Biochemist: The target is a VOC domain-containing protein from Actinoplanes sp. TBRC 11911: MQILRTLVRIVVDSLDDSLPLFEDLTDTTGIRFPYREWQIGIAQDFLLVQIPAGTGPAWVIQALCVVDELSETLQTLTDGGAEILRGPTDVPSGRNIIARHSDGMVIEYLLPNADMAKLLQTAG

The starting binder is a nanobody: QVQLQESGGGLVQAGGSLRLSCAASGTILSINSMGWYRQAPGKERELVAGITFVNFKNYADSVKGRFTISRDNAKNTVYLQMNSLKPEDTAVYYCAVWVRPPGTRRSYYEYWGQGTQVTVSS

The predicted pose of the binder on its target:
């Protein structure tokens, strides 16, 4: 198994304010799209999540790791003592595992479908 | 400015089909993503289906397998094919687009259509 890419996941109040900043910091052209109840912005290795006003607090997922498979990923996580919070399960972006690591870090491990892989490549 | 023209709504019996269209026009467009939302009376607006310029698609769970979003880049048009319609699909359907102005990599502008009524009778 390999982690192919890691994105820092940041919950933001406004993509109109935040996405341009990260585009400037990374010197890249980002992308913006709706996903479930969220709006998502991606600039290079930053994944910005805008939560609808009046909804509950953002979940504490701090990173998205793109992986090339999930079977060995799951084994490595459990052998390493990570708590599996969800998955493996299907999501619109592919198939994922959400795991809690030491010190409370929560990381999403995503095996992307072909269209999500293309989308990530265009943002990177 | 971008103008959105929705069409294809109407009254249909349960089990029927409708195809919604949303054509975007205006200044030179760099549409990054498009989506269909719906709002029933007394409910919050919800995403029904979204699509990006690389055809990444996502659907609300309630419509998976029944609705298909697609786009025609040459016409700057997004479509929503709605099959196996149910009374609970009754709502005003809105298209939305996220557009980057020409010559900039910053900020996306969000535009919404006026909505088209879809009514599914039993």
């Amino acid at each position: 198994m390999q982690i192919l890419r890691t994105l820092v996941r940041i919950v933001v109040d406004s993509l109109d304010d935040s996405l341009p900043l990260f585009e400037d910091l990374t010197d890249t052209t980002g992308i913006r799209f709706p996903y479930r109840e969220w709006q998502i912005g991606i600039a290079q290795d930053f994944l910005l999540v805008q939560i609808p006003a009046g909804t509950g607090p953002a979940w504490v997922i701090q990173a998205l790791c793109v992986v090339d498979e999930l079977s060995e990923t799951l084994q490595t996580l459990t052998d390493g003592g990570a708590e599996i919070l969800r998955g493996p399960t299907d999501v619109p972006s592919g198939r994922n595992i959400i795991a809690r690591h030491s010190d409370g870090m929560v990381i999403e491990y995503l095996l992307p479908n072909a269209d999500m892989a293309k989308l990530l490549q265009t943002a990177g | 400015q971008v103008q959105l023209q929705e069409s294809g709504g109407g009254l249909v019996q349960a089990g029927g089909s409708l195809r919604l269209s949303c054509a975007a026009s205006g200044t030179i467009l760099s549409i990054n993503s498009m989506g269909w939302y719906r709002q029933a009376p007394g409910k919050e607006r919800e995403l029904v289906a979204g699509i990006t310029f690389v055809n990444f698609k996502n659907y609300a769970d309630s419509v998976k397998g029944r609705f298909t979003i697609s786009r025609d880049n040459a016409k700057n048009t997004v479509y929503l094919q709605m099959n196996s319609l149910k009374p609970e699909d009754t709502a005003v359907y809105y298209c939305a687009v996220w557009v980057r102005p020409p010559g900039t990599r910053r900020s996306y502008y969000e535009y919404w259509g006026q909505g088209t009524q879809v009514t599914v009778s039993s």

Where do they meet, numbering each chain sequentially?

Structural biologist: The nanobody lies across the target strand from I31 to Y35. CDR2 also reaches the target's P92 loop and the helix around L119, while CDR3 arginines face the target's acidic E23, D24 and D27. All structures and binding outcomes here are computed, not measured.

Biochemist: For the first round, is the binder mutation F56L bad news?

Structural biologist: Yes, predicted binding suffers badly. In the parent, our best design so far, F56 of CDR2 nestles among target F33, Y35, P92, S93, D115, M116 and L119. With leucine, no reliable binding arrangement emerges. Being hydrophobic is apparently not enough here.

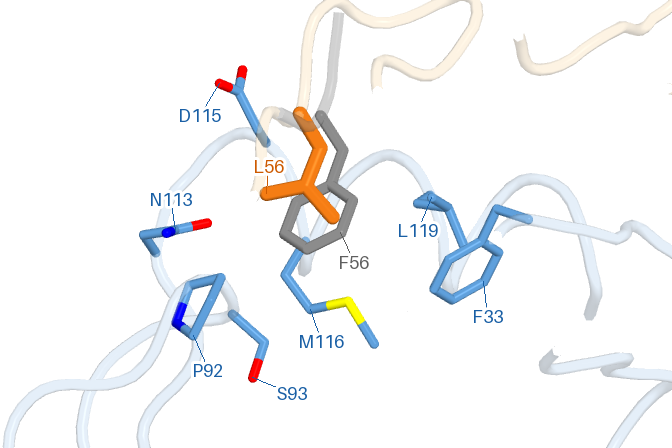
F56L, with the old side chain gray, the new one orange, and target residues including F33, P92 and L119 blue. Each close-up shows one of several predicted models, with close polar atoms joined by dashes; the discussion ignores those that don't recur across predictions.

Biochemist: Does binding go down after G50A?

Structural biologist: No, it is predicted to go up. This CDR2 glycine only grazes target P34, whereas alanine rests against the proline ring. The added methyl probably fills a small gap. G50A joins the parent.

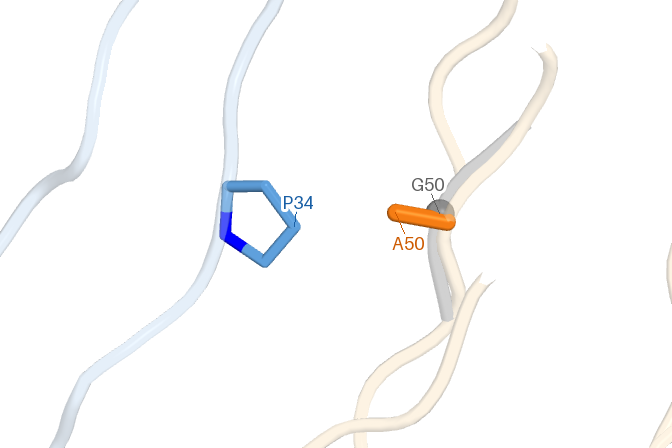
G50A beside target P34.

Biochemist: Say what S33A+P102E does to the interaction.

Structural biologist: It tightens the modelled interaction, and both mutations are kept. In CDR1, alanine gives up serine's hydrogen bond to the target R32 backbone but stays against target F33. Position 102 in CDR3 has no lasting contact either way. Elsewhere, binder W98, R100 and Y108 gain hydrogen bonds to target Q39, T29 and R32 respectively, although R100 loses its salt bridge to target E23. Neither mutation can be credited alone.

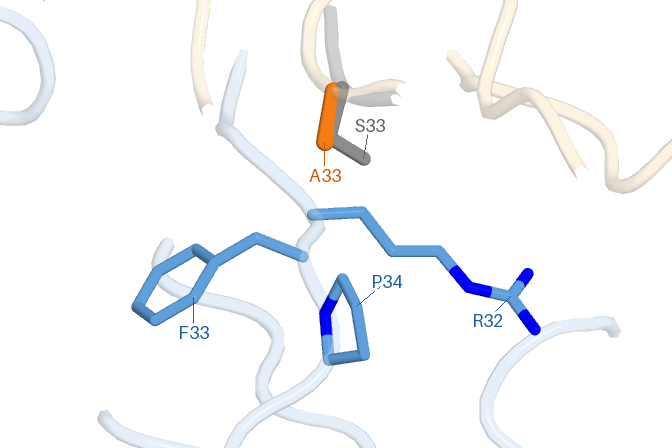
S33A with target R32, F33 and P34.

Biochemist: Is S107G bad news for binding?

Structural biologist: No, good news: predicted binding rises sharply, making this the parent. The CDR3 serine touches target P20 and hydrogen-bonds to target E23; glycine bonds to E23 through its backbone. Binder R100 also recovers its salt bridge to that glutamate. Having no side chain may let the loop settle better against the helix.

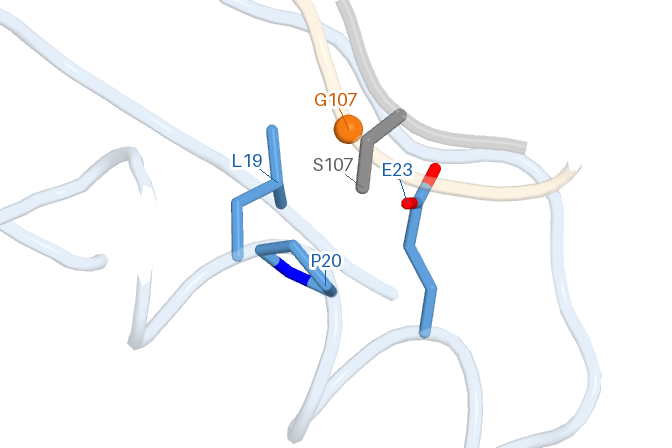
S107G with target L19, P20 and E23.

Biochemist: After T52D, does binding go down?

Structural biologist: Yes, steeply in the prediction. T52 in CDR2 leans on target F33 and L119, and the aspartate variant finds no convincing placement. Burying a charge against those hydrophobic side chains is probably too costly.

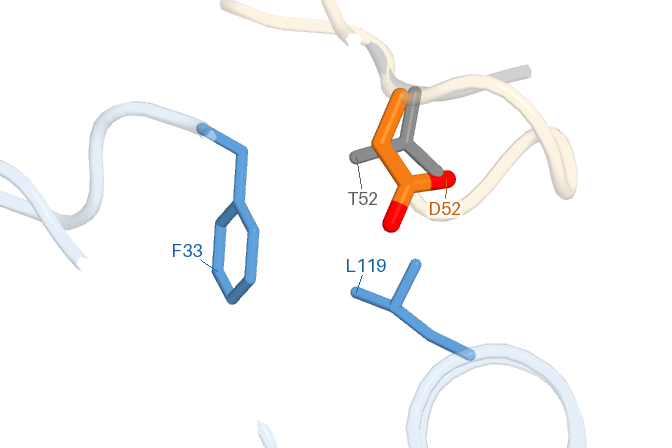
T52D overlaid on the parent's pose, with target F33 and L119.

Biochemist: What does F56E do to the interaction?

Structural biologist: It greatly loosens the predicted interaction. Of the ring's partners, glutamate keeps only target D115, itself negatively charged, and binder N58 loses contact with target P92. A carboxylate seems poorly suited to this largely nonpolar pocket.

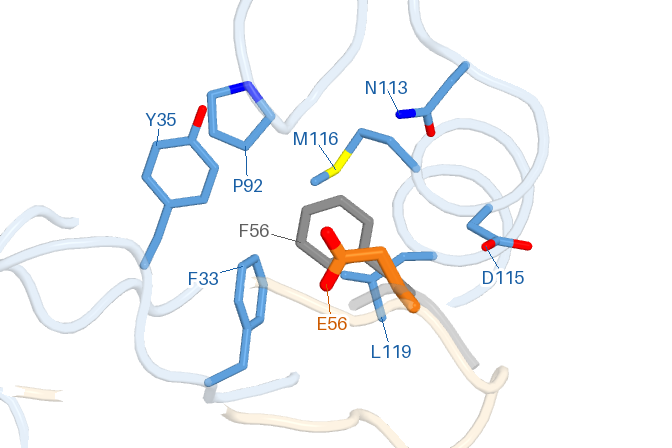
F56E with target residues including F33, P92 and D115.

Biochemist: Is F56W bad news?

Structural biologist: No, it's neutral news: predicted binding is about the same, so the parent keeps F56. Tryptophan retains most of the pocket contacts and adds a hydrogen bond to the target P92 backbone. Meanwhile, binder N58 loses its contact with target Y35 and its bond to the target R36 backbone. The pocket appears to accept another aromatic ring, with gains and losses perhaps cancelling.

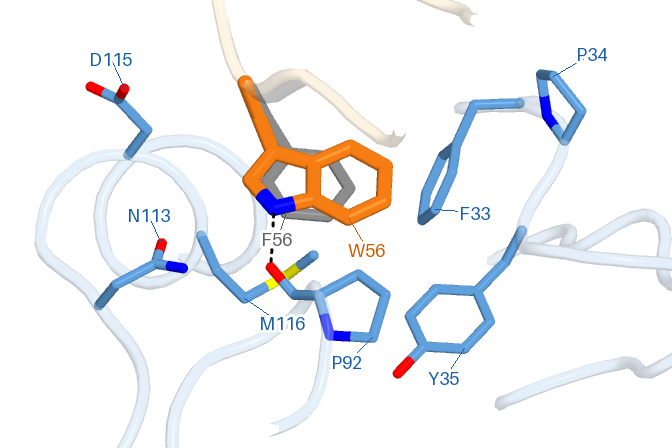
F56W with target residues including F33, Y35 and P92.

Biochemist: Does binding drop with R100H?

Structural biologist: Yes, it is expected to drop. The CDR3 arginine forms a salt bridge with target E23, whereas histidine sits against target T29. Binder Y109 also loses touch with target D16. Shorter and mostly uncharged, histidine is probably a poorer partner for this acidic patch.

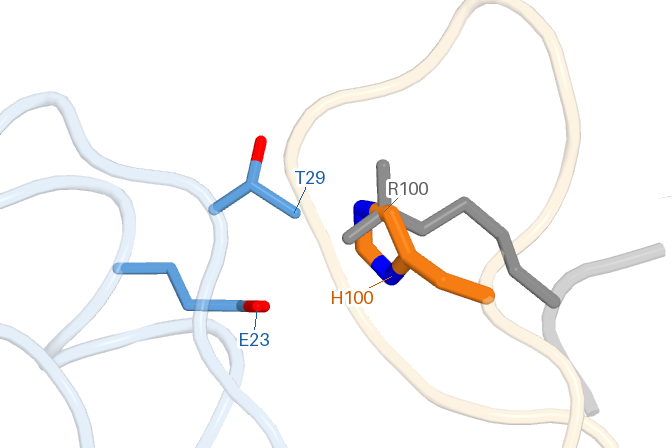
R100H with target E23 and T29.

Biochemist: Tell me what N32L+R100A does.

Structural biologist: It loosens the modelled interaction severely. N32 in CDR1 touches target I31 and hydrogen-bonds to the target R32 backbone; leucine merely lies against R32. Alanine at binder position 100 loses the salt bridge and holds no stable contact. Binder R105 also loses its salt bridge to target D24, and binder Y108 its backbone bond to target R32. The missing polar contacts plausibly matter, but this round cannot divide the blame.

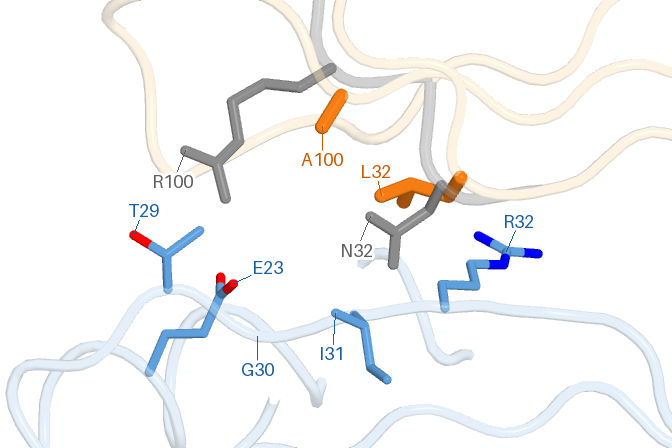
N32L+R100A with target residues including E23, I31 and R32.

Biochemist: Is G107L bad for binding?

Structural biologist: Yes, predicted binding suffers heavily. The backbone hydrogen bond to target E23 disappears, and leucine only brushes target D16 and P20. Its binder neighbours R106 and Y109 lose packing against target D24 and D16 respectively. The added bulk likely displaces this stretch of CDR3.

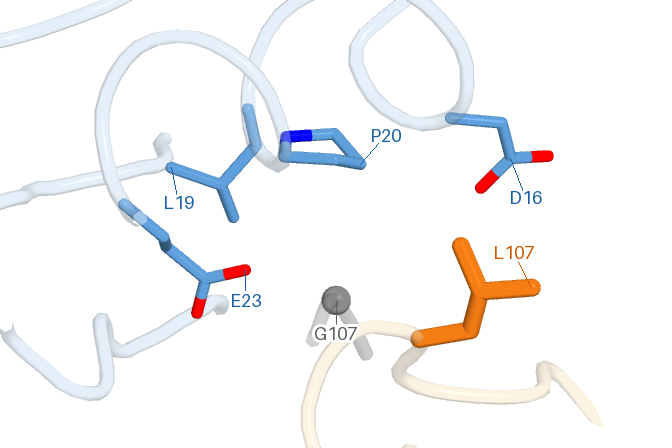
G107L with target D16, L19, P20 and E23.

Biochemist: After K57S, does binding go down?

Structural biologist: No, it stays level in the prediction, and the parent is unchanged. Lysine and serine alike scarcely reach target P92. Although it lies between the well-engaged F56 and N58 of CDR2, this side chain seems to contribute little.

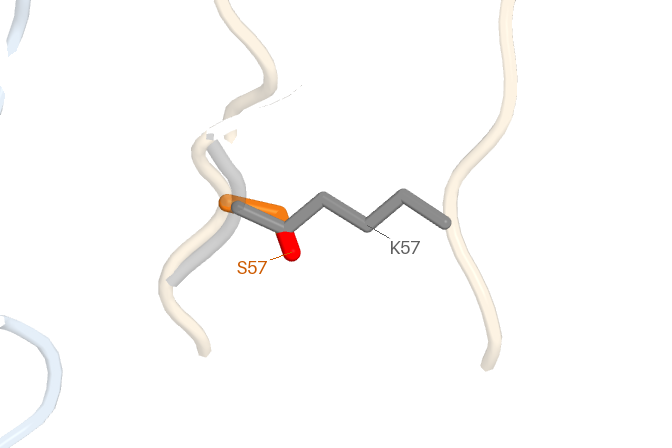
K57S, with no target residue close enough to be drawn.

Biochemist: What does T52V+N58S do to the interaction?

Structural biologist: It loosens the predicted interaction greatly, and the nanobody docks differently. In the parent, T52 contacts target F33 and L119, while N58 hydrogen-bonds to the target backbone at P34 and R36. In the variant, valine meets target A117 and Q121, and serine bonds to the target A114 backbone. The original pair may hold CDR2 in register, though their separate roles are unresolved.

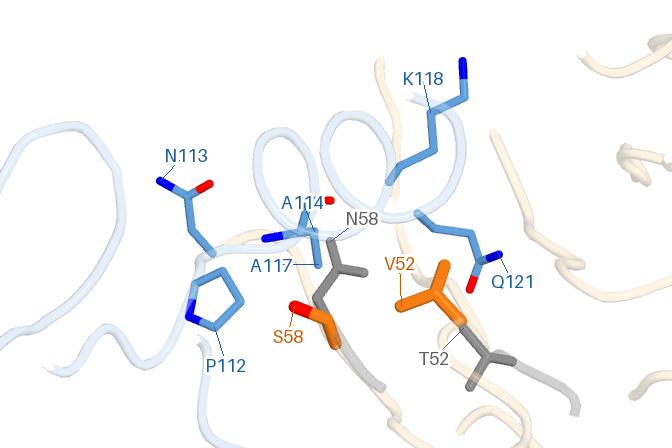
T52V+N58S with the parent overlaid on the new pose, near target A114, A117 and Q121.

Biochemist: Is G107R bad news?

Structural biologist: Yes, computed binding is much weaker. Despite the acidic surface nearby, arginine finds no lasting partner, and the backbone bond to target E23 is gone. Binder R106 also loses its contacts with E23 and its salt bridge to target D27. Fit appears to matter more here than complementary charge.

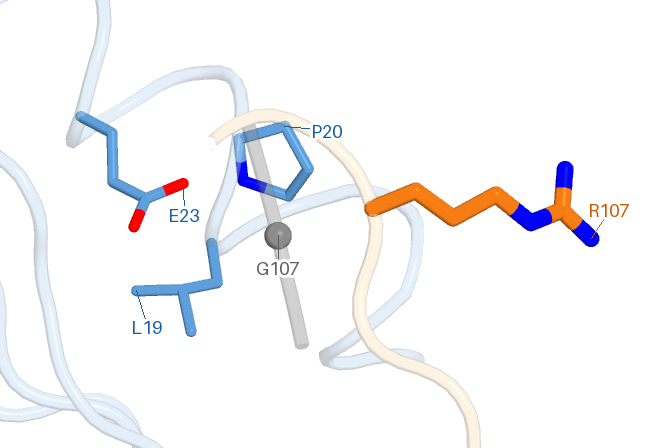
G107R with target L19, P20 and E23.

Biochemist: Does binding fall after F56P?

Structural biologist: Yes, it is predicted to fall a long way, with no trustworthy docking. Proline removes the aromatic ring that spans target F33, P92 and L119, and its constrained backbone may also distort CDR2.

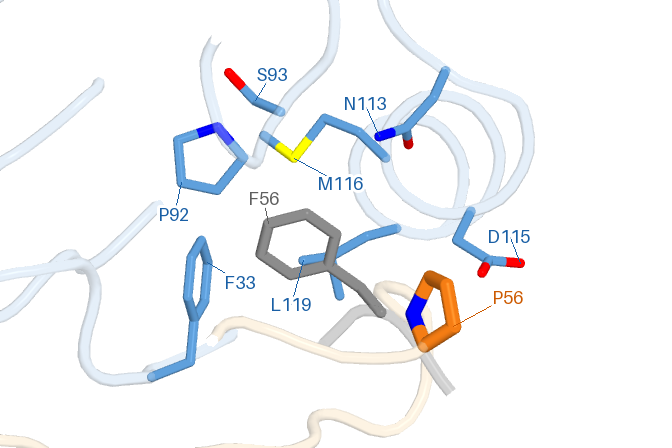
F56P overlaid on the parent's pose, with target residues including F33, P92 and L119.

Biochemist: Say what Y109F+E110Q does.

Structural biologist: Nothing notable; the modelled interaction holds, and neither CDR3 mutation is kept. Phenylalanine touches target D16 as tyrosine does. Glutamine gives up the salt bridge to target R32 and only skims that residue and target Q39. The hydroxyl and the salt bridge look dispensable, at least when removed together.

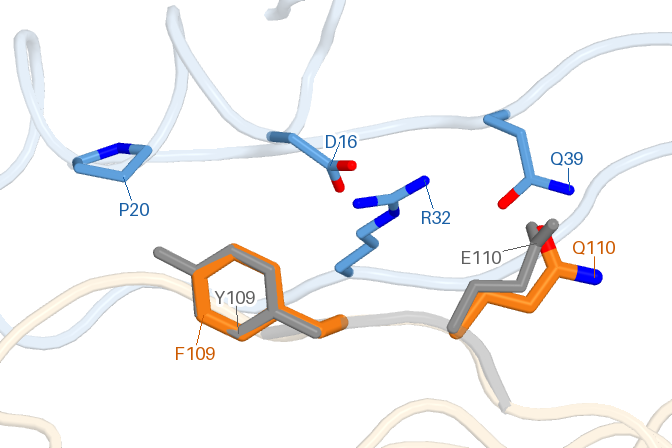
Y109F+E110Q with target D16, P20, R32 and Q39.

Biochemist: Is L29D+A50G bad news for binding?

Structural biologist: No, predicted binding is about the same, and the parent stays. Position 29 in CDR1 makes no persistent contact as either residue, while glycine at 50 again only grazes target P34. Given alanine's earlier benefit, one might expect a loss, and the contacts don't explain its absence.

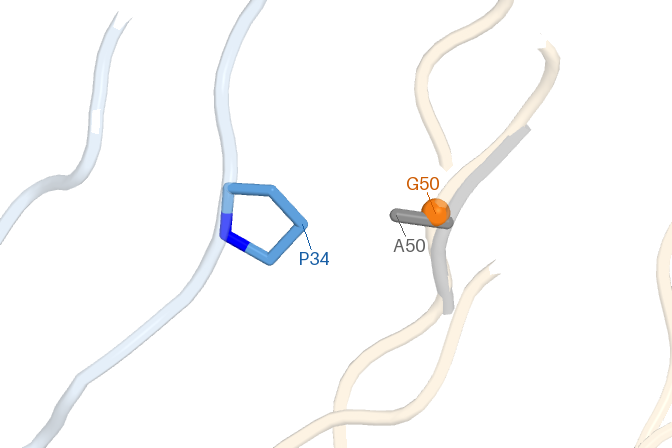
A50G beside target P34.

Biochemist: Which design comes out best overall?

Structural biologist: The one carrying S33A+G50A+P102E+S107G, predicted to bind far better than the start and with a confidently modelled interface: QVQLQESGGGLVQAGGSLRLSCAASGTILSINAMGWYRQAPGKERELVAAITFVNFKNYADSVKGRFTISRDNAKNTVYLQMNSLKPEDTAVYYCAVWVRPEGTRRGYYEYWGQGTQVTVSS

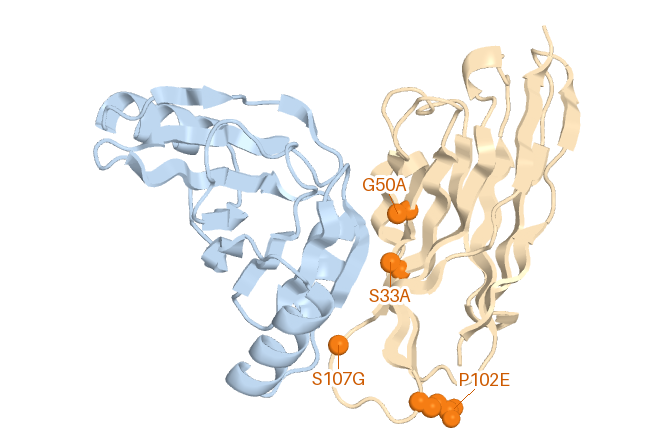
The whole final complex, with the target pale blue, the binder pale orange, and side chains that differ from the start as orange spheres.

Biochemist: So what does this target want from a binder?

Structural biologist: In CDR2, the predictions favor an aromatic residue at 56, phenylalanine or tryptophan, in the pocket lined by target F33, Y35, P92 and L119. They also favor keeping binder T52 and N58 together. Alanine at binder position 50 suits target P34, though its benefit may depend on context.

In CDR3, they favor glycine at 107 and arginine at 100, both facing target E23, with binder R105 and R106 pairing with the neighbouring aspartates. Binder N32, A33, W98 and Y108 line the target strand, though none is tested alone. Binder position 57 and the 109 and 110 pair look more forgiving.

The predictions argue against leucine, glutamate or proline at binder position 56, aspartate at 52, histidine at 100, and bulk at 107, even when its charge seems to match the target.